Interviewer: The site on this target, a winged helix-turn-helix regulator from Megasphaera hexanoica, has a glutamate standing at the edge of a loop, with a glycine before it and an asparagine after it. Proteins of this family typically bind DNA. These are the two chains under discussion.
Target: MPHHTTEMRQLILAFNRIDNVYYQFARNSSIGENKLILLYALNDGQGHSQKEISENWLLPRTTVNSIIKDLERDELITQAAIPGKRREKKIWLTDKGIAYANEALKVMYQCESGALDAVLQVYPSFVNSMKCFSRELEQRLKDMP
Starting binder, a 79-residue minibinder: GPINFDELSDEDKTDYLFYARVIRRSLDAIARRKANGPESGPVEAAEKITDLRGLVAFARKQGDEALARFAEYLIRQLQ

This is the structural model for those sequences.
């Protein structure tokens, strides 16, 4: 017996709006969505492999590789071997790369920080509630015969 | 025949999910260019044409000719 049909419809519509807003961030930038996603993925102070970026951010490996070559040519990233893994390298933003990423992501960071701050003032558990719902939804699908 | 997502490798599942997004983005770009003119979003259009060419290749690798033809149609709408 379906419960919460109206609320789930509203939640799905909210997800669609969020997706469209992030697309508008990319559309309003001069560098395109794929490159913007890659910069977002790299701009956390950590090294990341191309495989990790591809899987976590849902970009084809060929797409990731193409953008990484462009960024490397422009000296925005550096690569280093991973100890114990022969064919895997970690990618870091250079200081120039961090400045480039911060400027490309500036509007996105300002908007998402402001939105999250406003929500957390009323609903301090918002992020944890979303994480919980996503886990519960995934688990229930996995448990279906 | 149609792609069976559950039978795809992990790498092909990533590509499949990416191309699902590309289709959505391409439809939105086509609608926007129809409303605002072909000069609306030239960076977006060029990127989606490149992404859609990747989808054509992906669909044909998987044997899904209907999807490949749909991707080619979307490319024509963006040109």
């Amino acid at each position: 017996m379906p419960h919460h049909t109206t609320e789930m419809r509203q939640l799905i519509l909210a997800f669609n709006r969020i997706d469209n807003v992030y697309y508008q961030f990319a559309r309003n930038s001069s560098i395109g969505e794929n490159k913007l996603i890659l910069l977002y993925a790299l701009n956390d102070g950590q090294g990341h492999s191309q495989k990790e970026i591809s899987e976590n951010w849902l970009l084809p490996r060929t797409t990731v590789n193409s953008i990484i070559k462009d960024l490397e040519r422009d000296e925005l990233i550096t690569q280093a071997a991973i100890p114990g893994k022969r064919r895997e390298k970690k990618i870091w933003l250079t200081d120039k790369g961090i400045a480039y990423a911060n400027e490309a992501l500036k509007v996105m960071y300002q908007c998402e920080s402001g939105a999250l701050d406003a929500v957390l003032q009323v609903y301090p558990s918002f992020v944890n509630s979303m994480k919980c719902f996503s886990r519960e939804l995934e688990q229930r699908l996995k448990d279906m015969p | 025949g149609p792609i069976n997502f559950d039978e795809l490798s992990d790498e092909d599942k990533t590509d499949y999910l990416f191309y699902a997004r590309v289709i959505r983005r391409s439809l939105d770009a086509i609608a926007r260019r129809k409303a605002n003119g072909p000069e609306s979003g030239p960076v977006e259009a060029a990127e989606k044409i490149t992404d859609l060419r990747g989808l054509v290749a992906f669909a044909r690798k998987q044997g899904d000719e209907a999807l490949a033809r749909f991707a080619e149609y979307l490319i024509r709408q963006l040109q």
That glutamate is the target's E33. What surrounds it?

Designer: In the starting model, the binder's R25 and K48 both form salt bridges with E33. The binder's E47 sits close by despite its like charge, hydrogen-bonding to the backbone of the target's E33 and N34. Further along the binder's first helix, T14, L17 and F18 lie against the target's L58, with F18 also reaching N34, L59 and P60. E11 touches the target's R61. All of this, contacts and binding effects alike, comes from a structure prediction model; none of it is a laboratory result.

Interviewer: Take S9N/T14I/S40A first. Position 14 is on the first helix, and 9 and 40 are in loops. How does that mutant do?

Designer: It is predicted to bind far better, so it becomes the parent sequence. T14 touches only the target's L58, while I14 packs against S54, E55 and L58. A larger, greasier side chain plausibly suits that leucine, but the three swaps come together, and neither position 9 nor 40 has a steady contact before or after.

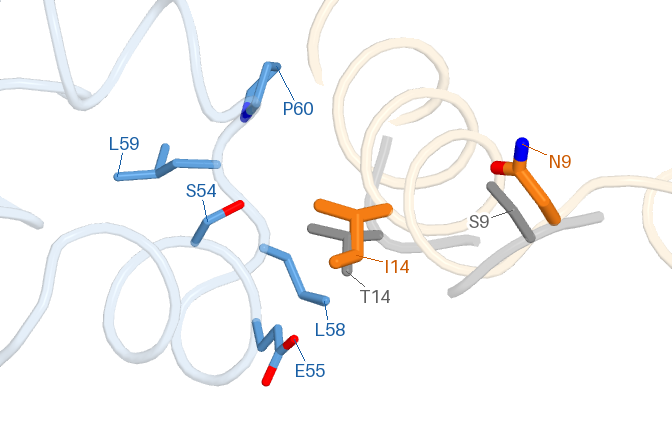
T14I and S9N, with the old side chains gray, the new ones orange and the target's S54, E55, L58, L59 and P60 blue. In every panel, a dashed line is a polar contact in that particular model; the description keeps to bonds found in a majority of the models.

Interviewer: Next is F18Y/D28E, two swaps on the first helix. One adds a hydroxyl to a ring, and the other lengthens an acid.

Designer: Predicted affinity is far lower, and the parent sequence stands. Y18 keeps F18's packing on the target's N34, L59 and P60 and adds a hydrogen bond to N34. D28, though, gives up a hydrogen bond to the target's Y23 and a salt bridge with its R27, and E28 makes only slight contact with N20 and Y23. The binder's E47 also loses contacts around G32, E33 and N34. The loss may lie there rather than at the ring, but the pair can't be separated.

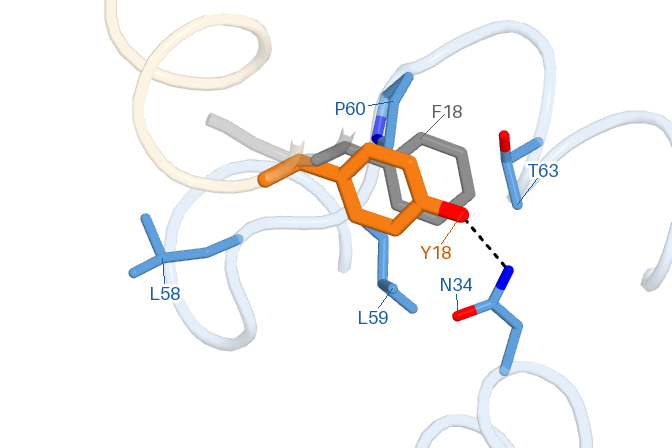
F18Y beside the target's N34, L58, L59, P60 and T63.

Interviewer: What about D10P/I49L/R69Q, spread over all three helices?

Designer: The modelled interface improves, and all three swaps carry forward. None of these positions steadily touches the target, before or after. Nearby, the binder's V43 now packs on the target's I31, and E44 hydrogen-bonds to the backbone of E33. The contacts don't really explain the gain.

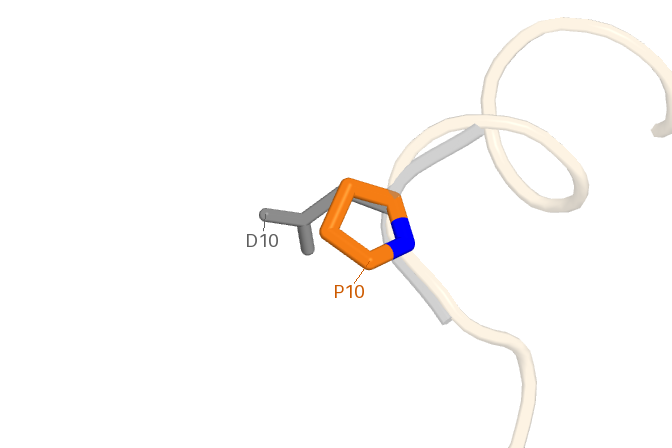
D10P, with no target residue close enough to be drawn.

Interviewer: And K13Q/A57R, which trades away one positive charge and adds another?

Designer: This mutant ranks lower, so both swaps are dropped. Neither site steadily meets the target in either version. The binder's I14 loses its contact with S54, and E44 loses its hydrogen bond to the backbone of E33, while D28 gains a salt bridge with the target's R27. Why the swaps themselves should cause this is unclear.

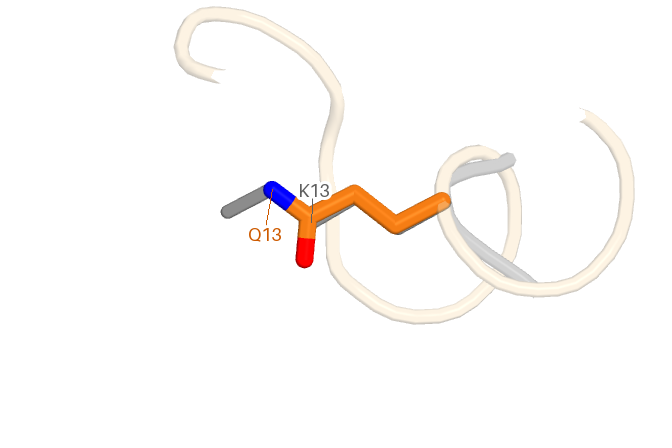
K13Q, with no target residue close enough to be drawn.

Interviewer: Now L17Y/F18Y/E44I: two tyrosines on the first helix, and an acid turned greasy on the second.

Designer: It is predicted to bind worse, and the parent sequence stays. Y17 still packs on the target's L58, and Y18 again holds the old packing plus a hydrogen bond to N34. I44 packs on G32 and E33 but cannot replace E44's hydrogen bond to the backbone of E33, since its side chain has no polar group. That may contribute, though three swaps are in play.

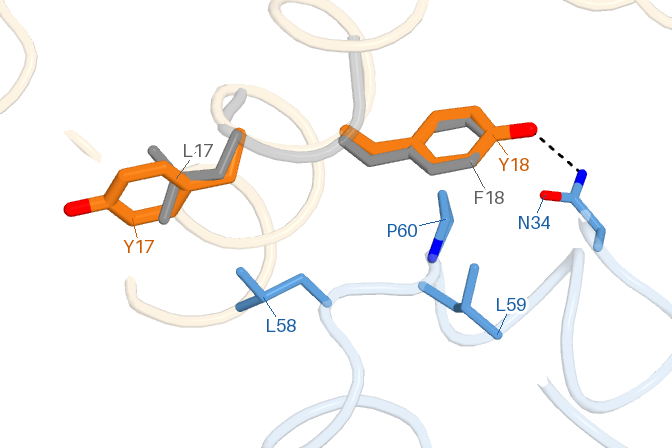
F18Y and L17Y beside the target's N34, L58, L59 and P60.

Interviewer: E11D/R25Y/E47D shortens two acids and replaces an arginine with an aromatic ring. What follows?

Designer: The mutant is far less likely to bind, by the model, which can't place it reliably, so its new contacts are unknown. At stake are E11's salt bridge with the target's R61, R25's with E33, and E47's hydrogen bonds to the backbone of E33 and N34. Aspartate keeps the charge but has a shorter reach, which may matter. The parent sequence is unchanged.

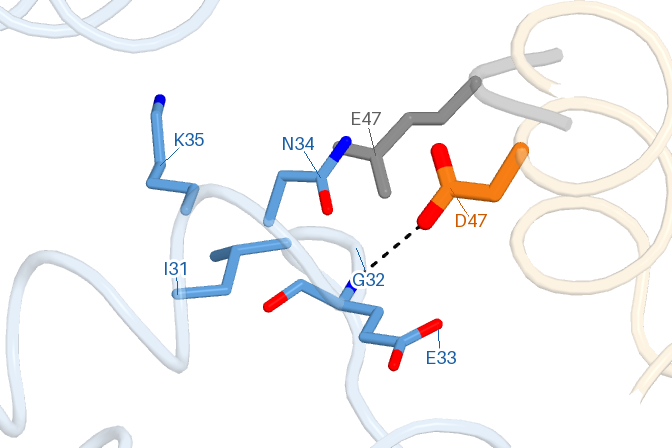
E47D beside the target's I31, G32, E33, N34 and K35.

Interviewer: D15E/R25W/E47R lengthens one acid, removes one positive charge and introduces another.

Designer: The modelled interface deteriorates badly, and nothing is kept. E15 packs on the target's P60 just as D15 does. W25 touches Y23 and E33 but has no charge to pair with E33. R47 keeps only the packing on G32, losing E47's hydrogen bonds to the backbone of E33 and N34. Those losses probably outweigh new salt bridges from the binder's R24 and D28, though no single swap can be blamed.

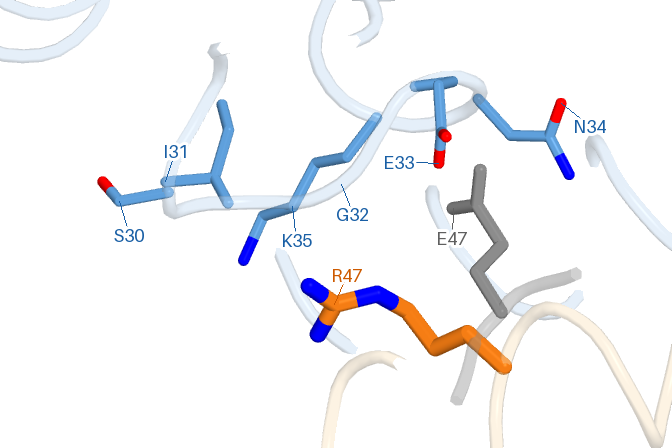
E47R beside the target's S30, I31, G32, E33, N34 and K35.

Interviewer: With F18Q/R21K, a ring becomes a polar chain and one positive side chain replaces another.

Designer: Predicted affinity falls steeply, and the parent sequence holds. K21 keeps R21's salt bridge with the target's E33. Q18 still touches L58, L59 and P60 but loses N34, and the whole pose shifts, pulling the binder's I14 and L17 off L58. A polar glutamine is probably a poor match for this greasy patch.

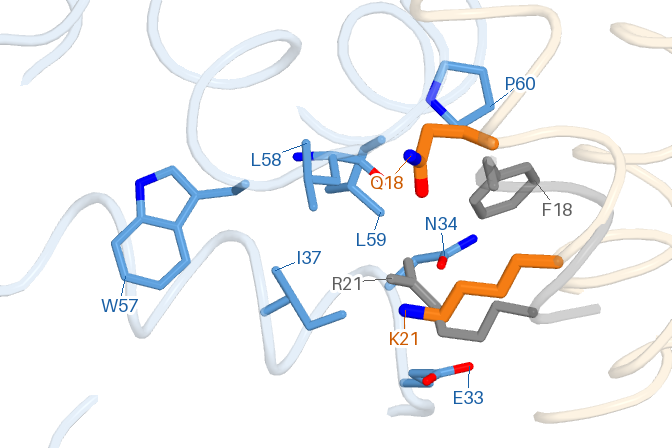
F18Q and R21K beside the target's E33, N34, I37, W57, L58, L59 and P60.

Interviewer: Then F18Y/A40Q/E47K, which revisits the ring, enlarges a loop residue and reverses a charge?

Designer: This one ranks far lower, without a trustworthy pose, and is set aside. In the parent sequence A40 only brushes the target's R27, while E47 packs on G32 and N34 and hydrogen-bonds to the backbone of E33 and N34. A lysine there can't accept those hydrogen bonds as a carboxylate does, a likely but unisolated cause.

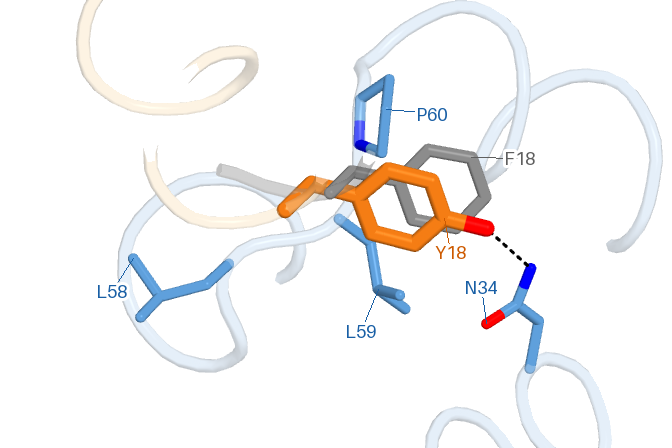
F18Y beside the target's N34, L58, L59 and P60.

Interviewer: R21N/E47N puts a neutral amide at two charged positions.

Designer: It is predicted to bind far worse, again with no reliable placement, so the parent sequence remains. R21's salt bridge with the target's E33 needs a positive charge, which asparagine lacks. E47's backbone hydrogen bonds are at risk too, and the two effects can't be told apart.

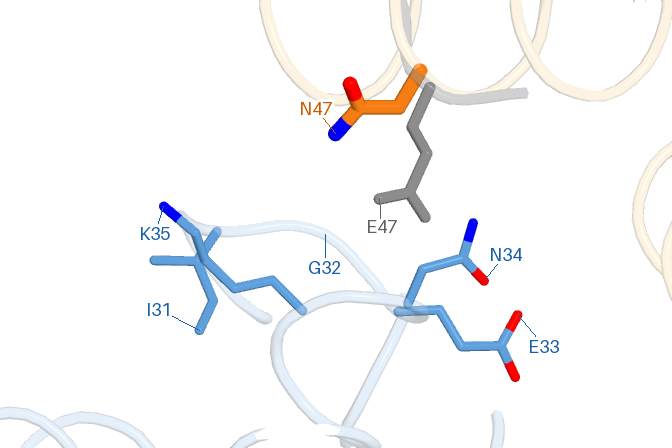
E47N laid onto the parent's pose, beside the target's I31, G32, E33, N34 and K35.

Interviewer: How about I14R/F18W/E44D?

Designer: The model considers this mutant far less likely to bind and can't settle its pose. The parent sequence is kept. I14 packs on the target's S54, E55 and L58, and a charged arginine is presumably less at home against that leucine. W18 and D44 change alongside it, so their shares are unknown.

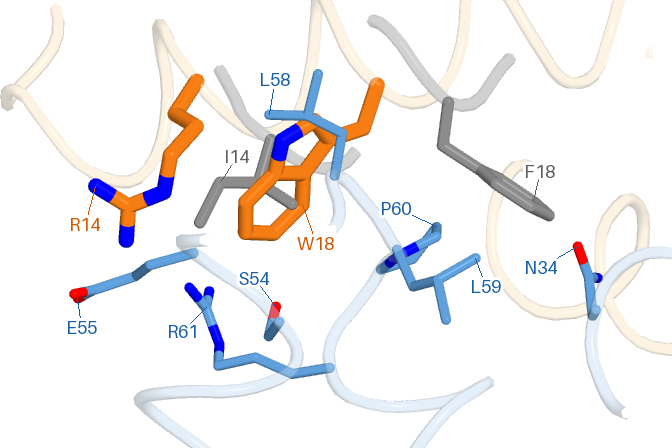
F18W and I14R beside the target's N34, S54, E55, L58, L59, P60 and R61.

Interviewer: R21Q/E47L pairs a neutral amide with a greasy side chain.

Designer: Predicted affinity is far lower, the pose is unreliable, and neither swap is retained. Leucine can pack but can't hydrogen-bond through its side chain, so E47's links to the backbone of the target's E33 and N34 have no replacement. Q21 also gives up the charge that pairs with E33, so the blame stays shared.

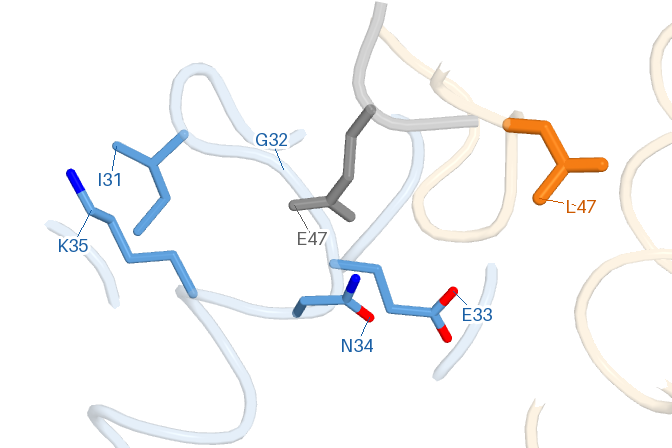
E47L laid onto the parent's pose, beside the target's I31, G32, E33, N34 and K35.

Interviewer: E11D returns, this time with K48H on the second helix.

Designer: The mutant ranks lower, by a plain margin, and the parent sequence stands. E11 packs on the target's R61 and forms a salt bridge with it; D11 scarcely reaches it, as a shorter acid might. K48 has only a light contact with E33, and H48 has none that lasts. The binder's E44 also loses its hydrogen bond to the backbone of E33.

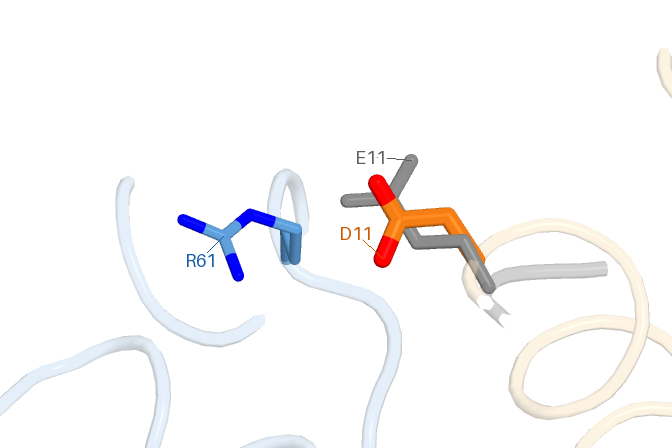
E11D beside the target's R61.

Interviewer: D28L/D51E makes one acid greasy and another longer.

Designer: The modelled interface deteriorates sharply, so both are rejected. Yet L28 still packs on the target's Y23, and E51 keeps D51's hydrogen bond to N34. Elsewhere the binder's V43 leaves I31, and E44 turns from the backbone of E33 towards Y23 and R27. The contacts hardly account for so large a drop.

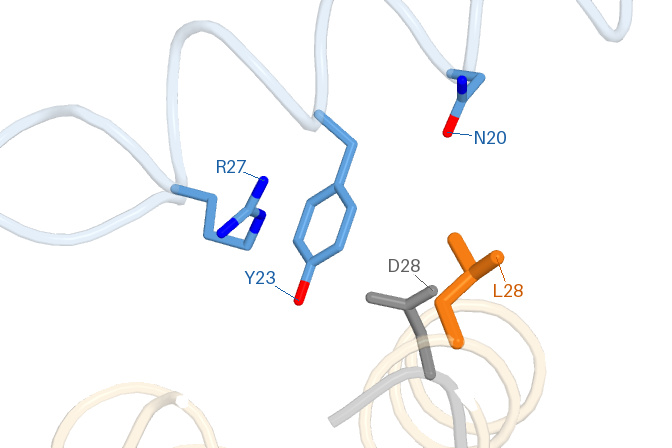
D28L beside the target's N20, Y23 and R27.

Interviewer: And R21T/E44K/E47G, which changes three charged residues at once?

Designer: It is predicted to bind far worse, with no dependable pose, and the parent sequence carries on. R21 loses the charge that pairs with the target's E33, and G47 has no side chain to hydrogen-bond with. K44 might have been expected to welcome E33's negative charge, but the combination gives no sign of a benefit.

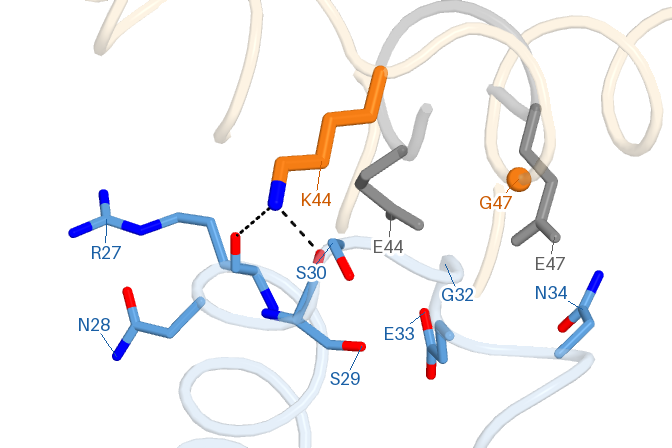
E47G and E44K beside the target's R27, N28, S29, S30, G32, E33 and N34.

Interviewer: I14T/L17W/R25Q restores the original threonine and changes two neighbours along the helix.

Designer: This mutant ranks far lower and is discarded. T14 touches only the target's L58, without I14's contacts to S54 and E55. W17 merely grazes L58. Q25 still packs on Y23 and hydrogen-bonds to E33, but an uncharged side chain can't form R25's salt bridge. Weaker contact at all three positions fits the result, without ranking them.

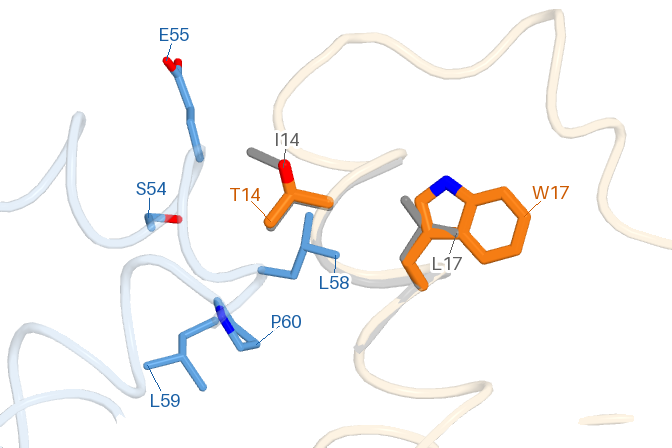
I14T and L17W beside the target's S54, E55, L58, L59 and P60.

Interviewer: What does E44Y/E47V do, with both changes on the second helix?

Designer: The model makes it far less likely to bind and offers no firm pose, so the parent sequence is untouched. Both glutamates hydrogen-bond to the backbone of the target's E33, and E47 to that of N34 as well. Valine can't do that through its side chain, which may be part of the loss.

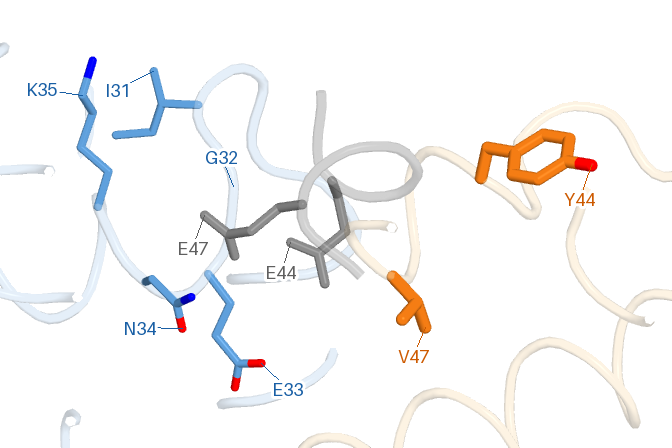
E47V and E44Y laid onto the parent's pose, beside the target's I31, G32, E33, N34 and K35.

Interviewer: D6L/T50S changes a loop residue and one on the second helix.

Designer: It is predicted to bind better, and both swaps join the parent sequence. Neither position steadily touches the target in either version. The one new contact is a backbone-to-backbone hydrogen bond between the binder's G41 and the target's R27, and how the swaps would bring that about isn't evident.

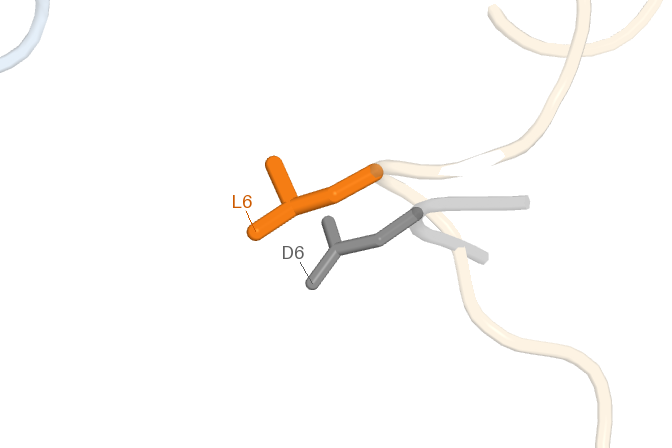
D6L, with no target residue close enough to be drawn.

Interviewer: Now E11Y/G41D: an acid becomes an aromatic, and a glycine gains an acidic side chain.

Designer: Predicted affinity is lower, and neither swap is kept. Y11 packs on the target's R61 and hydrogen-bonds to it, but E11's salt bridge is gone. D41 barely meets R27 and S30, losing G41's backbone hydrogen bond to R27; the binder's P38 and A40 lose their contacts with R27 too. New contacts to Y23 and R27 don't appear to compensate.

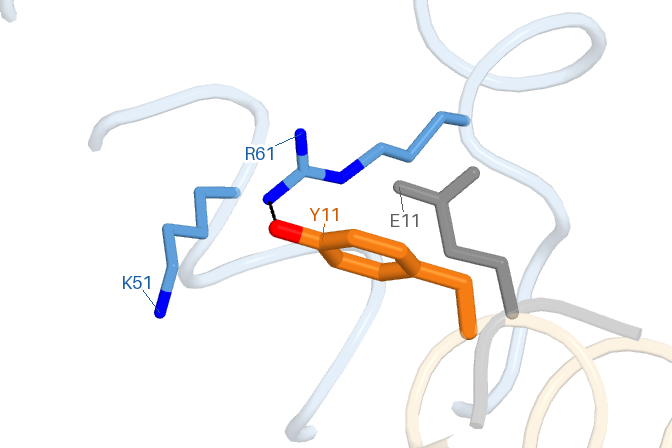
E11Y beside the target's K51 and R61.

Interviewer: So which design stands at the end?

Designer: The parent sequence that includes D6L/T50S, along with S9N/T14I/S40A and D10P/I49L/R69Q. It is predicted to bind far better than the starting design, and the model is confident of its interface.
Final binder: GPINFLELNPEDKIDYLFYARVIRRSLDAIARRKANGPEAGPVEAAEKLSDLRGLVAFARKQGDEALAQFAEYLIRQLQ

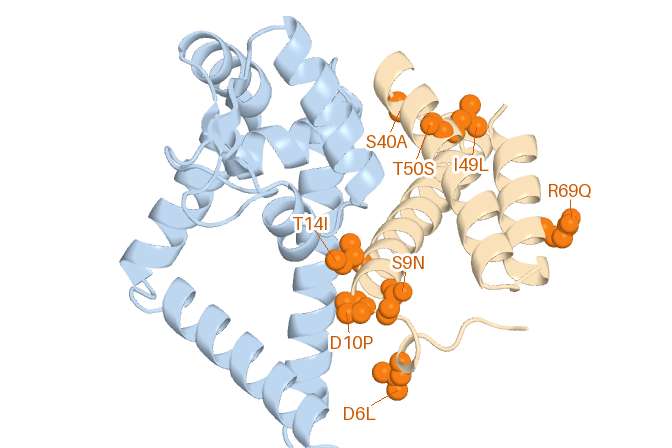
The whole final complex, with the target pale blue, the binder pale orange and the side chains that differ from the start shown as orange spheres.

Interviewer: What does this target want from a binder?

Designer: The predictions favor greasy side chains facing the target's L58, L59 and P60: isoleucine at binder position 14, leucine at 17 and phenylalanine at 18. Polar or charged replacements at 14 and 18 appear only in mutants that rank far lower. Tyrosine at 18 keeps the packing, yet every mutant carrying it also ranks lower.

Around the target's E33, they favor positive charge at 21 and 25. Lysine at 21 keeps the salt bridge, but it is tried only beside F18Q, so its own effect is open. At 44 and 47 they favor glutamate, whose side chain can hydrogen-bond to the backbone of E33, and at 47 to that of N34 too. Seven replacements at 47, including the shorter aspartate, all sit in mutants that rank far lower, though never alone.

Glutamate at 11 suits the target's R61 better than aspartate or tyrosine, as far as combined swaps can show. Glycine at 41 looks worth keeping for its backbone contact with R27. What to avoid, then, is losing charge opposite E33, trimming or replacing the glutamates at 11 and 47, and putting polar groups against the leucines. Some predicted gains come from positions that never touch the target, and the contacts leave those unexplained.